Engineer: The target is a DUF1797 domain-containing protein from an unclassified Lactobacillus.

Target sequence: MKSELEGIIKRLIAMQDGSGDIKSRHFEKDGKDLAKVTYDEDNKIFQVDEIVSGESYKFDNIDLVAIEIYDILGA

Starting nanobody: EVQLVESGGGLVQAGGSLRLSCVASGITISGHLLAWYRQPPGNERDWVATIRYSLTSYADSVKGRFTVSRDNAKNTLYLQMNSLEPEDTATYYCWDKQAGIWGQGTLVTVSS

Computed backbone of the complex, before any changes:
């Protein structure tokens, strides 16, 4: 059994490492786009855009981002 | 029945400290994402700090000066504000994401 949180955290860490062009990433469930995460390297801030609600949140803490994505995907 | 009530605001000189409280009633805040926002006079509401469980996040402008915390037994969210600057002058609001509610706000005025 695989951890969903481990998968989410690994994807967020990859955005921070910045070796590629990936500055934003979509999180989907059952083919439906539920969240967009953007990482601002200059300020070291994640922004989470929740697609259904239209709400946006900023975090400088990767664990808070991961928990919020996990909640969004479990809806 | 469900509400958040902020307190602790007031007039303080630059360099001073204040501790804001946000008491919840009609809901239990344990496990909720809680945040402080502030609205400077004539401006939009800006994010200040967030807490969920023991995890915290801060706006760059307040890092190292403000500390968000909570006491689940008292159903209360706190904001400790140190090294206050005139630019911190604003009405401070608490917010509970899961409940979708805001407090009424408490005014903080920092004089030079």
């Amino acid at each position: 059994m695989k951890s969903e949180l481990e998968g989410i955290i690994k994807r967020l860490i990859a955005m921070q490492d910045g070796s590629g062009d990936i500055k934003s990433r979509h999180f989907e469930k059952d083919g439906k786009d539920l969240a967009k995460v953007t990482y601002d390297e200059d300020n070291k801030i994640f922004q989470v855009d929740e697609i259904v609600s239209g709400e946006s949140y900023k975090f400088d803490n990767i664990d808070l981002v991961a928990i919020e994505i996990y909640d969004i995907l479990g809806a | 029945e469900v509400q958040l009530v902020e307190s602790g605001g007031g007039l303080v000189q630059a360099g001073g400290s204040l501790r804001l409280s946000c008491v919840a009633s009609g809901i239990t805040i344990s496990g909720h994402l809680l945040a402080w926002y502030r609205q400077p006079p004539g401006n939009e509401r800006d994010w200040v700090a967030t807490i969920r469980y023991s995890l915290t996040s801060y706006a760059d402008s307040v890092k190292g000066r403000f500390t968000v915390s909570r006491d689940n037994a008292k159903n209360t969210l706190y904001l400790q504000m140190n090294s206050l600057e005139p630019e911190d002058t604003a009405t401070y609001y608490c917010w509970d994401k899961q409940a979708g509610i805001w407090g009424q706000g408490t005014l903080v005025t920092v004089s030079s």

Analyst: Every structure here, and every gain, loss or tie in binding, is computed rather than measured.

Engineer: Numbering sequentially along each chain, which way would the nanobody changes Ser57Gly in CDR2 and Gly100His in CDR3 move binding?

Analyst: The starting design has no reliable pose to supply contacts. Predicted binding moves upward, making this mutant the parent. Gly57 grazes target Asp60, Asn61 and Leu64, while His100 hydrogen-bonds to target Glu55. Either change could be responsible.

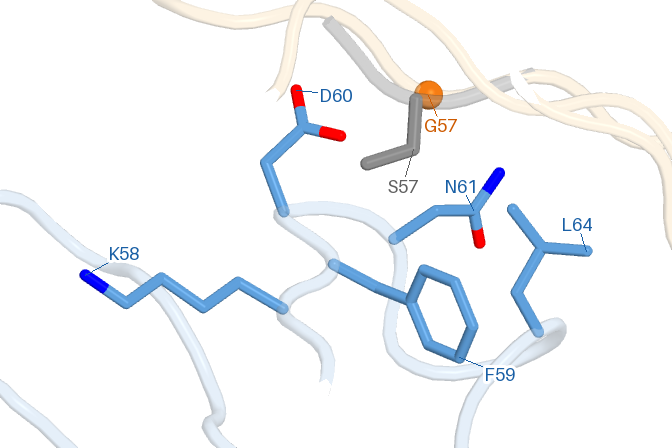
Ser57Gly near target Asp60, Asn61 and Leu64, with the old side chain gray, the new orange and target residues blue. Dashes in these pictures mark polar contacts in a single prediction; the text follows the consensus of the predictions, so the two can differ.

Engineer: Imagine Tyr53Met with Gly57Asn, both in CDR2. How would affinity compare?

Analyst: Tyr53 rests against target Ile67, and Gly57 makes only those glancing contacts. Predicted affinity is far lower, with no convincing pose. Losing the ring or glycine's flexibility could be to blame.

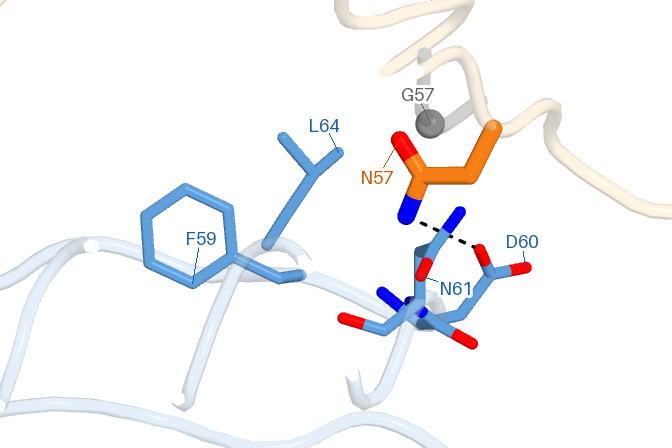
Gly57Asn near target Asp60, Asn61 and Leu64.

Engineer: Verdict on Lys97Ser in CDR3?

Analyst: Lys97 forms salt bridges with target Glu50 and Glu68 and lies against Tyr57. The change is predicted to be very detrimental. No clear pose remains, probably because short, neutral serine cannot bridge two acids.

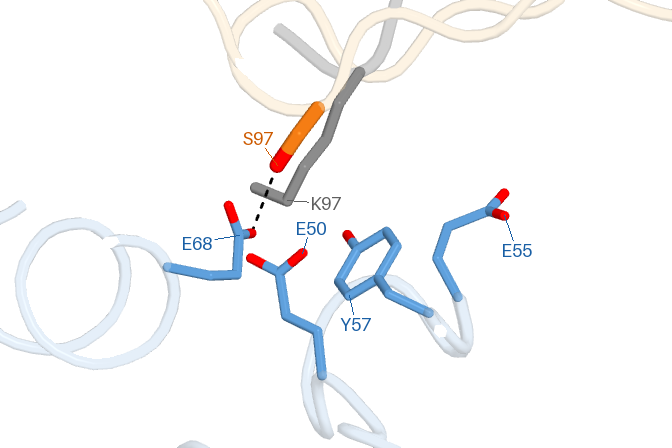
Lys97Ser beside target Glu50, Tyr57 and Glu68.

Engineer: Does Leu33Arg in CDR1 count as a gain of binding?

Analyst: Leu33 touches target Phe59 and Glu68. Yes, a large gain is predicted, and this becomes the parent. Arg33 lies against target Tyr57 and Phe59 and salt-bridges Glu68; its long reach and flat, charged tip plausibly suit rings beside an acid. Meanwhile, binder Thr50 loses target Phe59, and binder Arg52 loses Glu68.

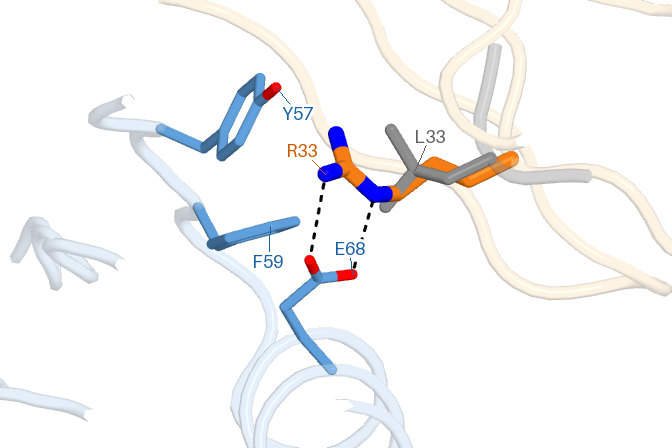
Leu33Arg beside target Tyr57, Phe59 and Glu68.

Engineer: Does Thr50Pro in CDR2 give better affinity than the parent has?

Analyst: Thr50 contacts target Leu64. Yes, modelled affinity is better, and the change is kept. Pro50 touches both Phe59 and Leu64 on the target, and binder Trp47 gains contact with target Asp60. A compact, nonpolar ring seems to fit this hydrophobic patch.

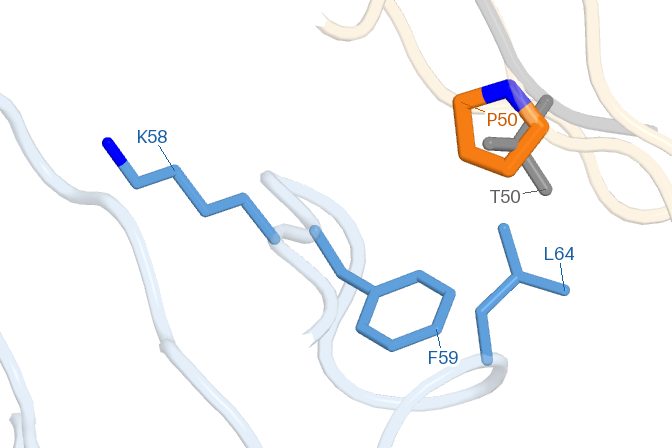
Thr50Pro beside target Phe59 and Leu64.

Engineer: Is Tyr53Ile with Tyr58Arg predicted to strengthen or weaken binding?

Analyst: In CDR2, Tyr53 meets target Ile67, and Tyr58 makes a backbone hydrogen bond to target Asp60. The pair is predicted to weaken binding greatly. With no dependable pose, contacts cannot explain why.

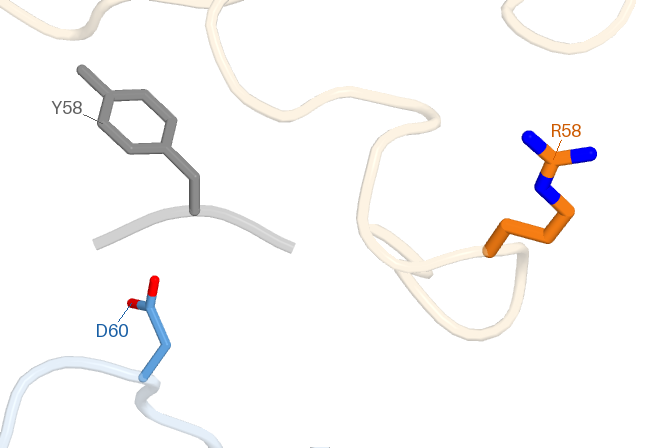
Tyr58Arg overlaid on the parent's pose near target Asp60.

Engineer: In what direction, if any, would Leu55Arg in CDR2 move binding?

Analyst: Leu55 sits against Asp63 and Leu64 on a target helix. Computed binding moves sharply downward, and the pose becomes uncertain. Despite the nearby acid, this spot appears to prefer an aliphatic side chain.

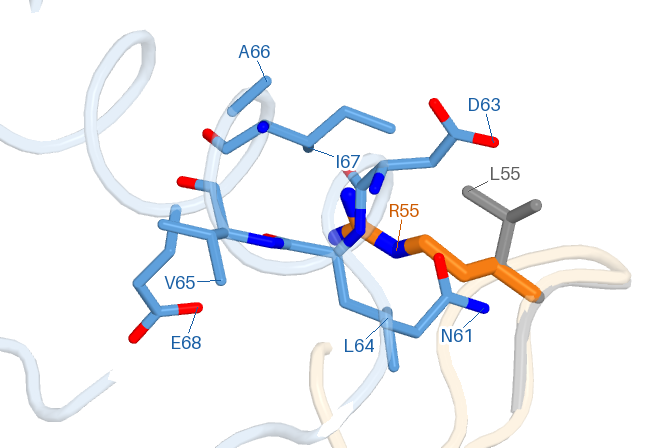
Leu55Arg overlaid on the parent's pose near target Asp63 and Leu64.

Engineer: Suppose only Arg33Leu and Gln98Arg differ from the parent. How does affinity compare?

Analyst: Arg33 engages target Tyr57, Phe59 and Glu68; Gln98, in CDR3, brushes target Asp71. Expected affinity is lower. Leu33 touches Phe59 and Glu68, while Arg98 finds no lasting partner. Binder Arg52 regains its salt bridge to Glu68 and binder Lys97 leans on that acid, perhaps partly compensating.

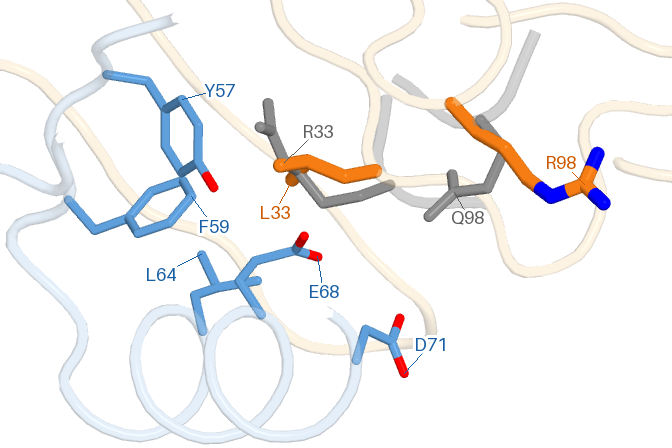
Arg33Leu and Gln98Arg with target Tyr57, Phe59, Glu68 and Asp71.

Engineer: What is the verdict on Gly57Pro with Tyr58Lys?

Analyst: Gly57 skims target Asp60 and Leu64, and Tyr58 has its backbone bond to Asp60. The prediction is strongly detrimental, with no settled pose. Proline may distort the backbone, but its effect cannot be separated from lysine's.

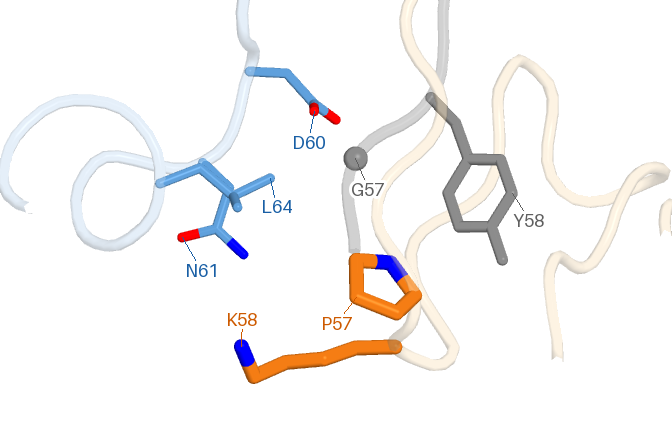
Gly57Pro and Tyr58Lys overlaid on the parent's pose near target Asp60, Asn61 and Leu64.

Engineer: Should Arg33Lys be considered a gain-of-binding mutant?

Analyst: Arg33 pairs with target Glu68 while touching Tyr57 and Phe59. No, predicted binding falls steeply, leaving no trustworthy pose. Positive charge alone seems insufficient without arginine's broad guanidinium group.

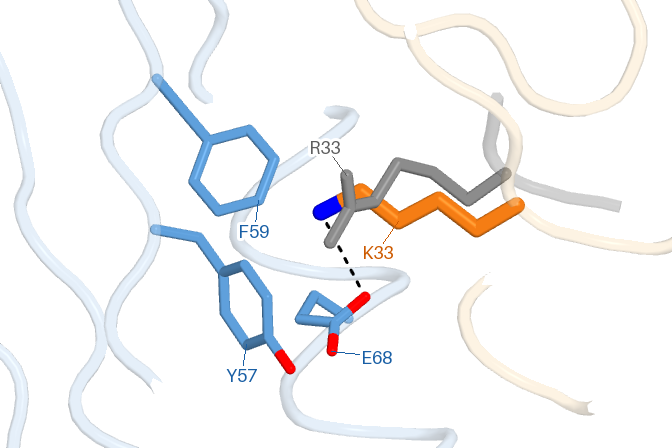
Arg33Lys beside target Tyr57, Phe59 and Glu68.

Engineer: Does Leu55Ile improve on the parent's affinity?

Analyst: Leu55 contacts target Asp63 and Leu64. No, computed affinity is about equal, so leucine stays. Isoleucine keeps both contacts, presumably because its size and hydrophobicity are similar.

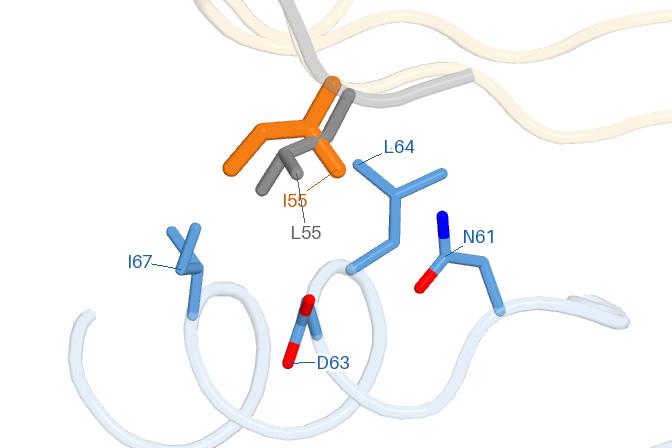
Leu55Ile beside target Asp63 and Leu64.

Engineer: Would Pro50Tyr strengthen or weaken binding?

Analyst: Pro50 nestles against target Phe59 and Leu64. The change is predicted to weaken binding severely. No reliable pose emerges; tyrosine may be too bulky where the smaller threonine and proline fit.

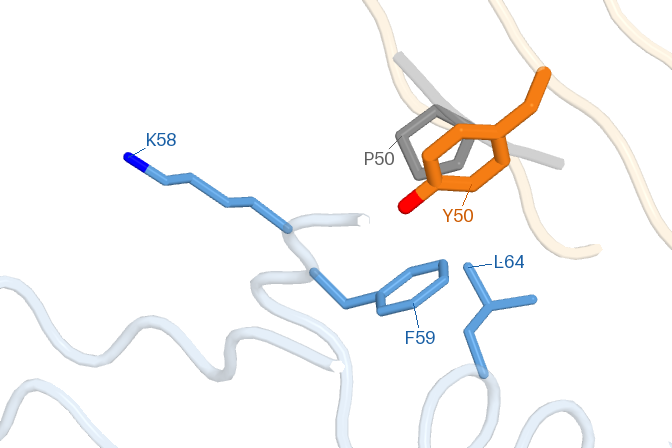
Pro50Tyr beside target Phe59 and Leu64.

Engineer: Which way would Arg33Met with Gln98His move binding?

Analyst: Arg33 spans target Tyr57, Phe59 and Glu68, while Gln98 just reaches Asp71. The prediction moves downward. Met33 touches Phe59 and Glu68, and His98 grazes Glu68 and Asp71. Binder Arg52 and Lys97 again add contacts to Glu68. Losing Arg33's salt bridge and Tyr57 contact may outweigh that, though neither change is isolated.

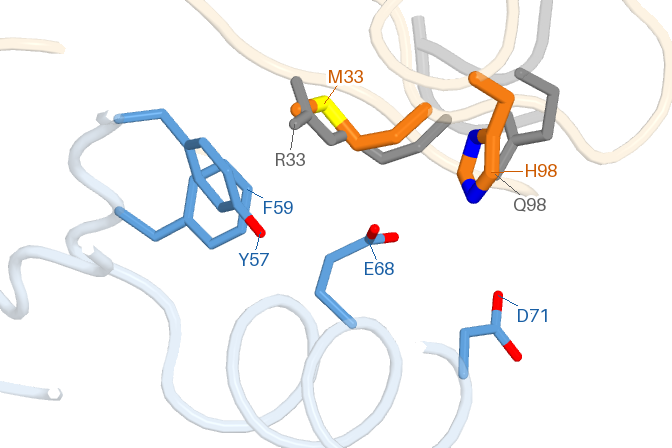
Arg33Met and Gln98His with target Tyr57, Phe59, Glu68 and Asp71.

Engineer: Picture the parent with only Tyr58Val. How would affinity compare?

Analyst: Tyr58 makes the backbone hydrogen bond to target Asp60. Modelled affinity is much lower. Val58 loses the bond and scarcely reaches Asp60, suggesting that the side chain helps position the backbone.

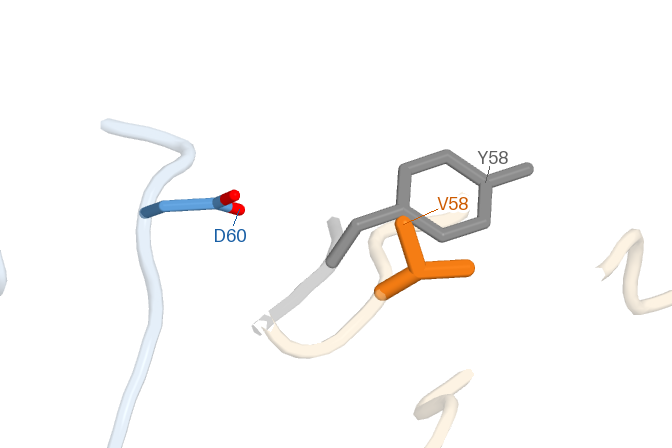
Tyr58Val beside target Asp60.

Engineer: Your verdict on Leu55Phe with His100Gln?

Analyst: Leu55 lies on target Asp63 and Leu64, and His100 hydrogen-bonds to target Glu55. The pair is computed to be highly detrimental, with the pose unresolved. Crowding at the helix or a lost hydrogen bond could each contribute.

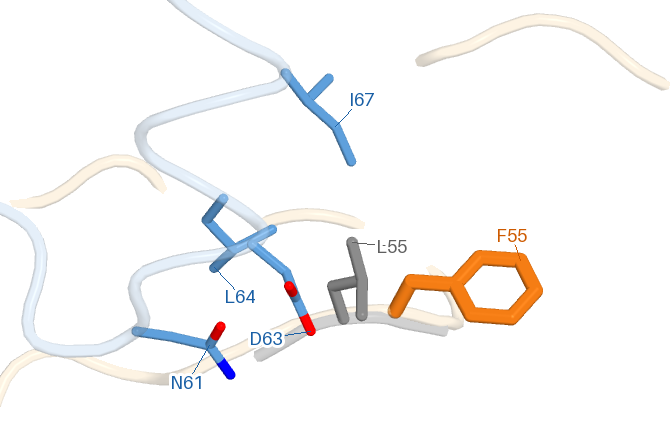
Leu55Phe beside target Asp63 and Leu64.

Engineer: Is Thr56Glu in CDR2 a gain-of-binding mutant?

Analyst: Thr56 makes a backbone hydrogen bond to target Asn61. No, a large loss is predicted, without a credible pose. The added negative charge may be repelled by this acidic stretch of the target.

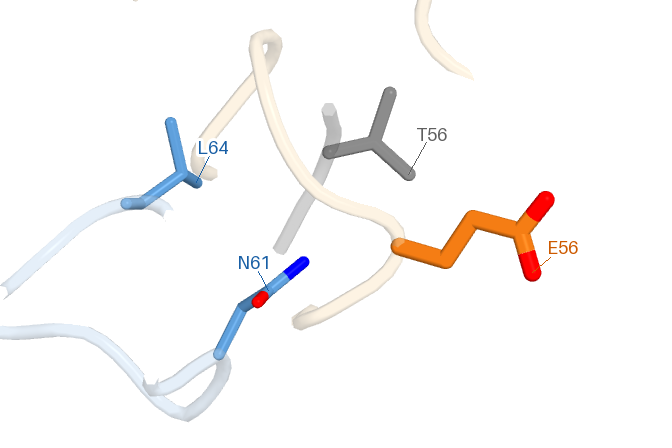
Thr56Glu overlaid on the parent's pose near target Asn61 and Leu64.

Engineer: Does Arg33Asn give better affinity than the parent has?

Analyst: Arg33 covers target Tyr57 and Phe59 and salt-bridges Glu68. No, expected affinity is far poorer. Asn33 hydrogen-bonds to Glu68, which binder Lys97 now also presses against. Asparagine is neutral and probably too short to reach the rings.

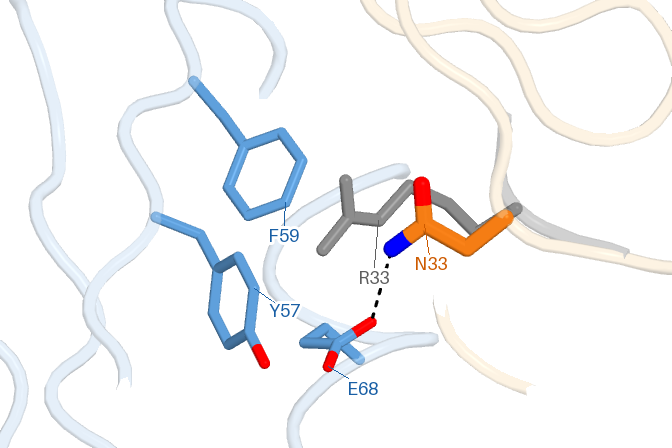
Arg33Asn beside target Tyr57, Phe59 and Glu68.

Engineer: Do Arg52Asn and Gln98Asn together strengthen or weaken binding?

Analyst: Arg52, in CDR2, rests on target Ile67 and salt-bridges Asp71, which Gln98 lightly touches. They are predicted to weaken it greatly, leaving no definite pose. Losing arginine's contacts is a plausible cause, but the changes are not separated.

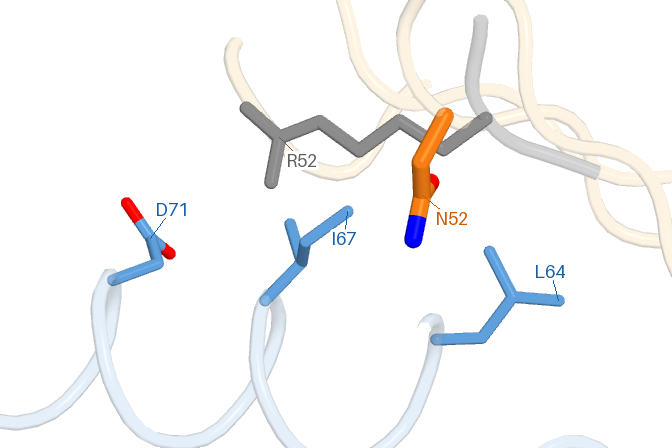
Arg52Asn beside target Leu64, Ile67 and Asp71.

Engineer: Which design comes out best?

Analyst: The one carrying Leu33Arg, Thr50Pro, Ser57Gly and Gly100His. Its interface is confidently modelled, and its predicted binding is far better than the starting design's.

Final sequence: EVQLVESGGGLVQAGGSLRLSCVASGITISGHRLAWYRQPPGNERDWVAPIRYSLTGYADSVKGRFTVSRDNAKNTLYLQMNSLEPEDTATYYCWDKQAHIWGQGTLVTVSS

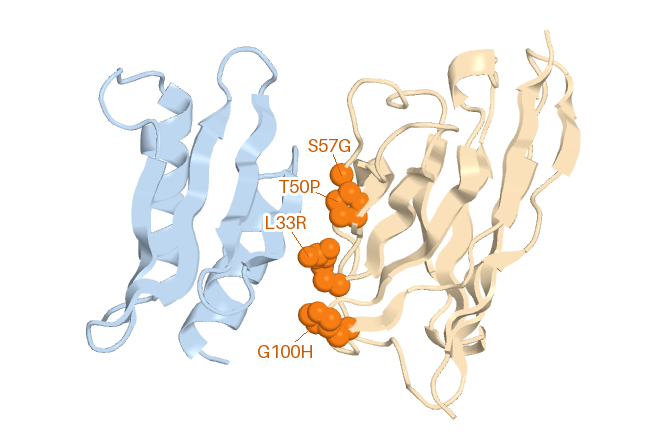
The final complex, with the target pale blue, the binder pale orange and side chains that differ from the start as orange spheres.

Engineer: What does this target want from a binder?

Analyst: The predictions favor well-placed positive charges around a hydrophobic patch. Binder Arg33 serves target Tyr57, Phe59 and Glu68 at once, Lys97 bridges target Glu50 and Glu68, and Arg52 pairs with target Asp71. For packing, they favor compact proline at binder position 50 and leucine or isoleucine at 55, with Tyr53 retained against target Ile67.

Binder Thr56 and Tyr58, flanking Gly57, make backbone bonds to the target's Asn61 and Asp60, and His100 bonds to its Glu55. The nanobody framework contributes too: Trp47 lies against target Ile45, Lys58, Phe59 and Asp60, and Lys63 salt-bridges Asp60.

On the binder, the predictions argue against replacing Arg33, even with lysine, against shortening Lys97 to serine, and against bulk at 50, arginine at 55, an acid at 56 or valine at 58.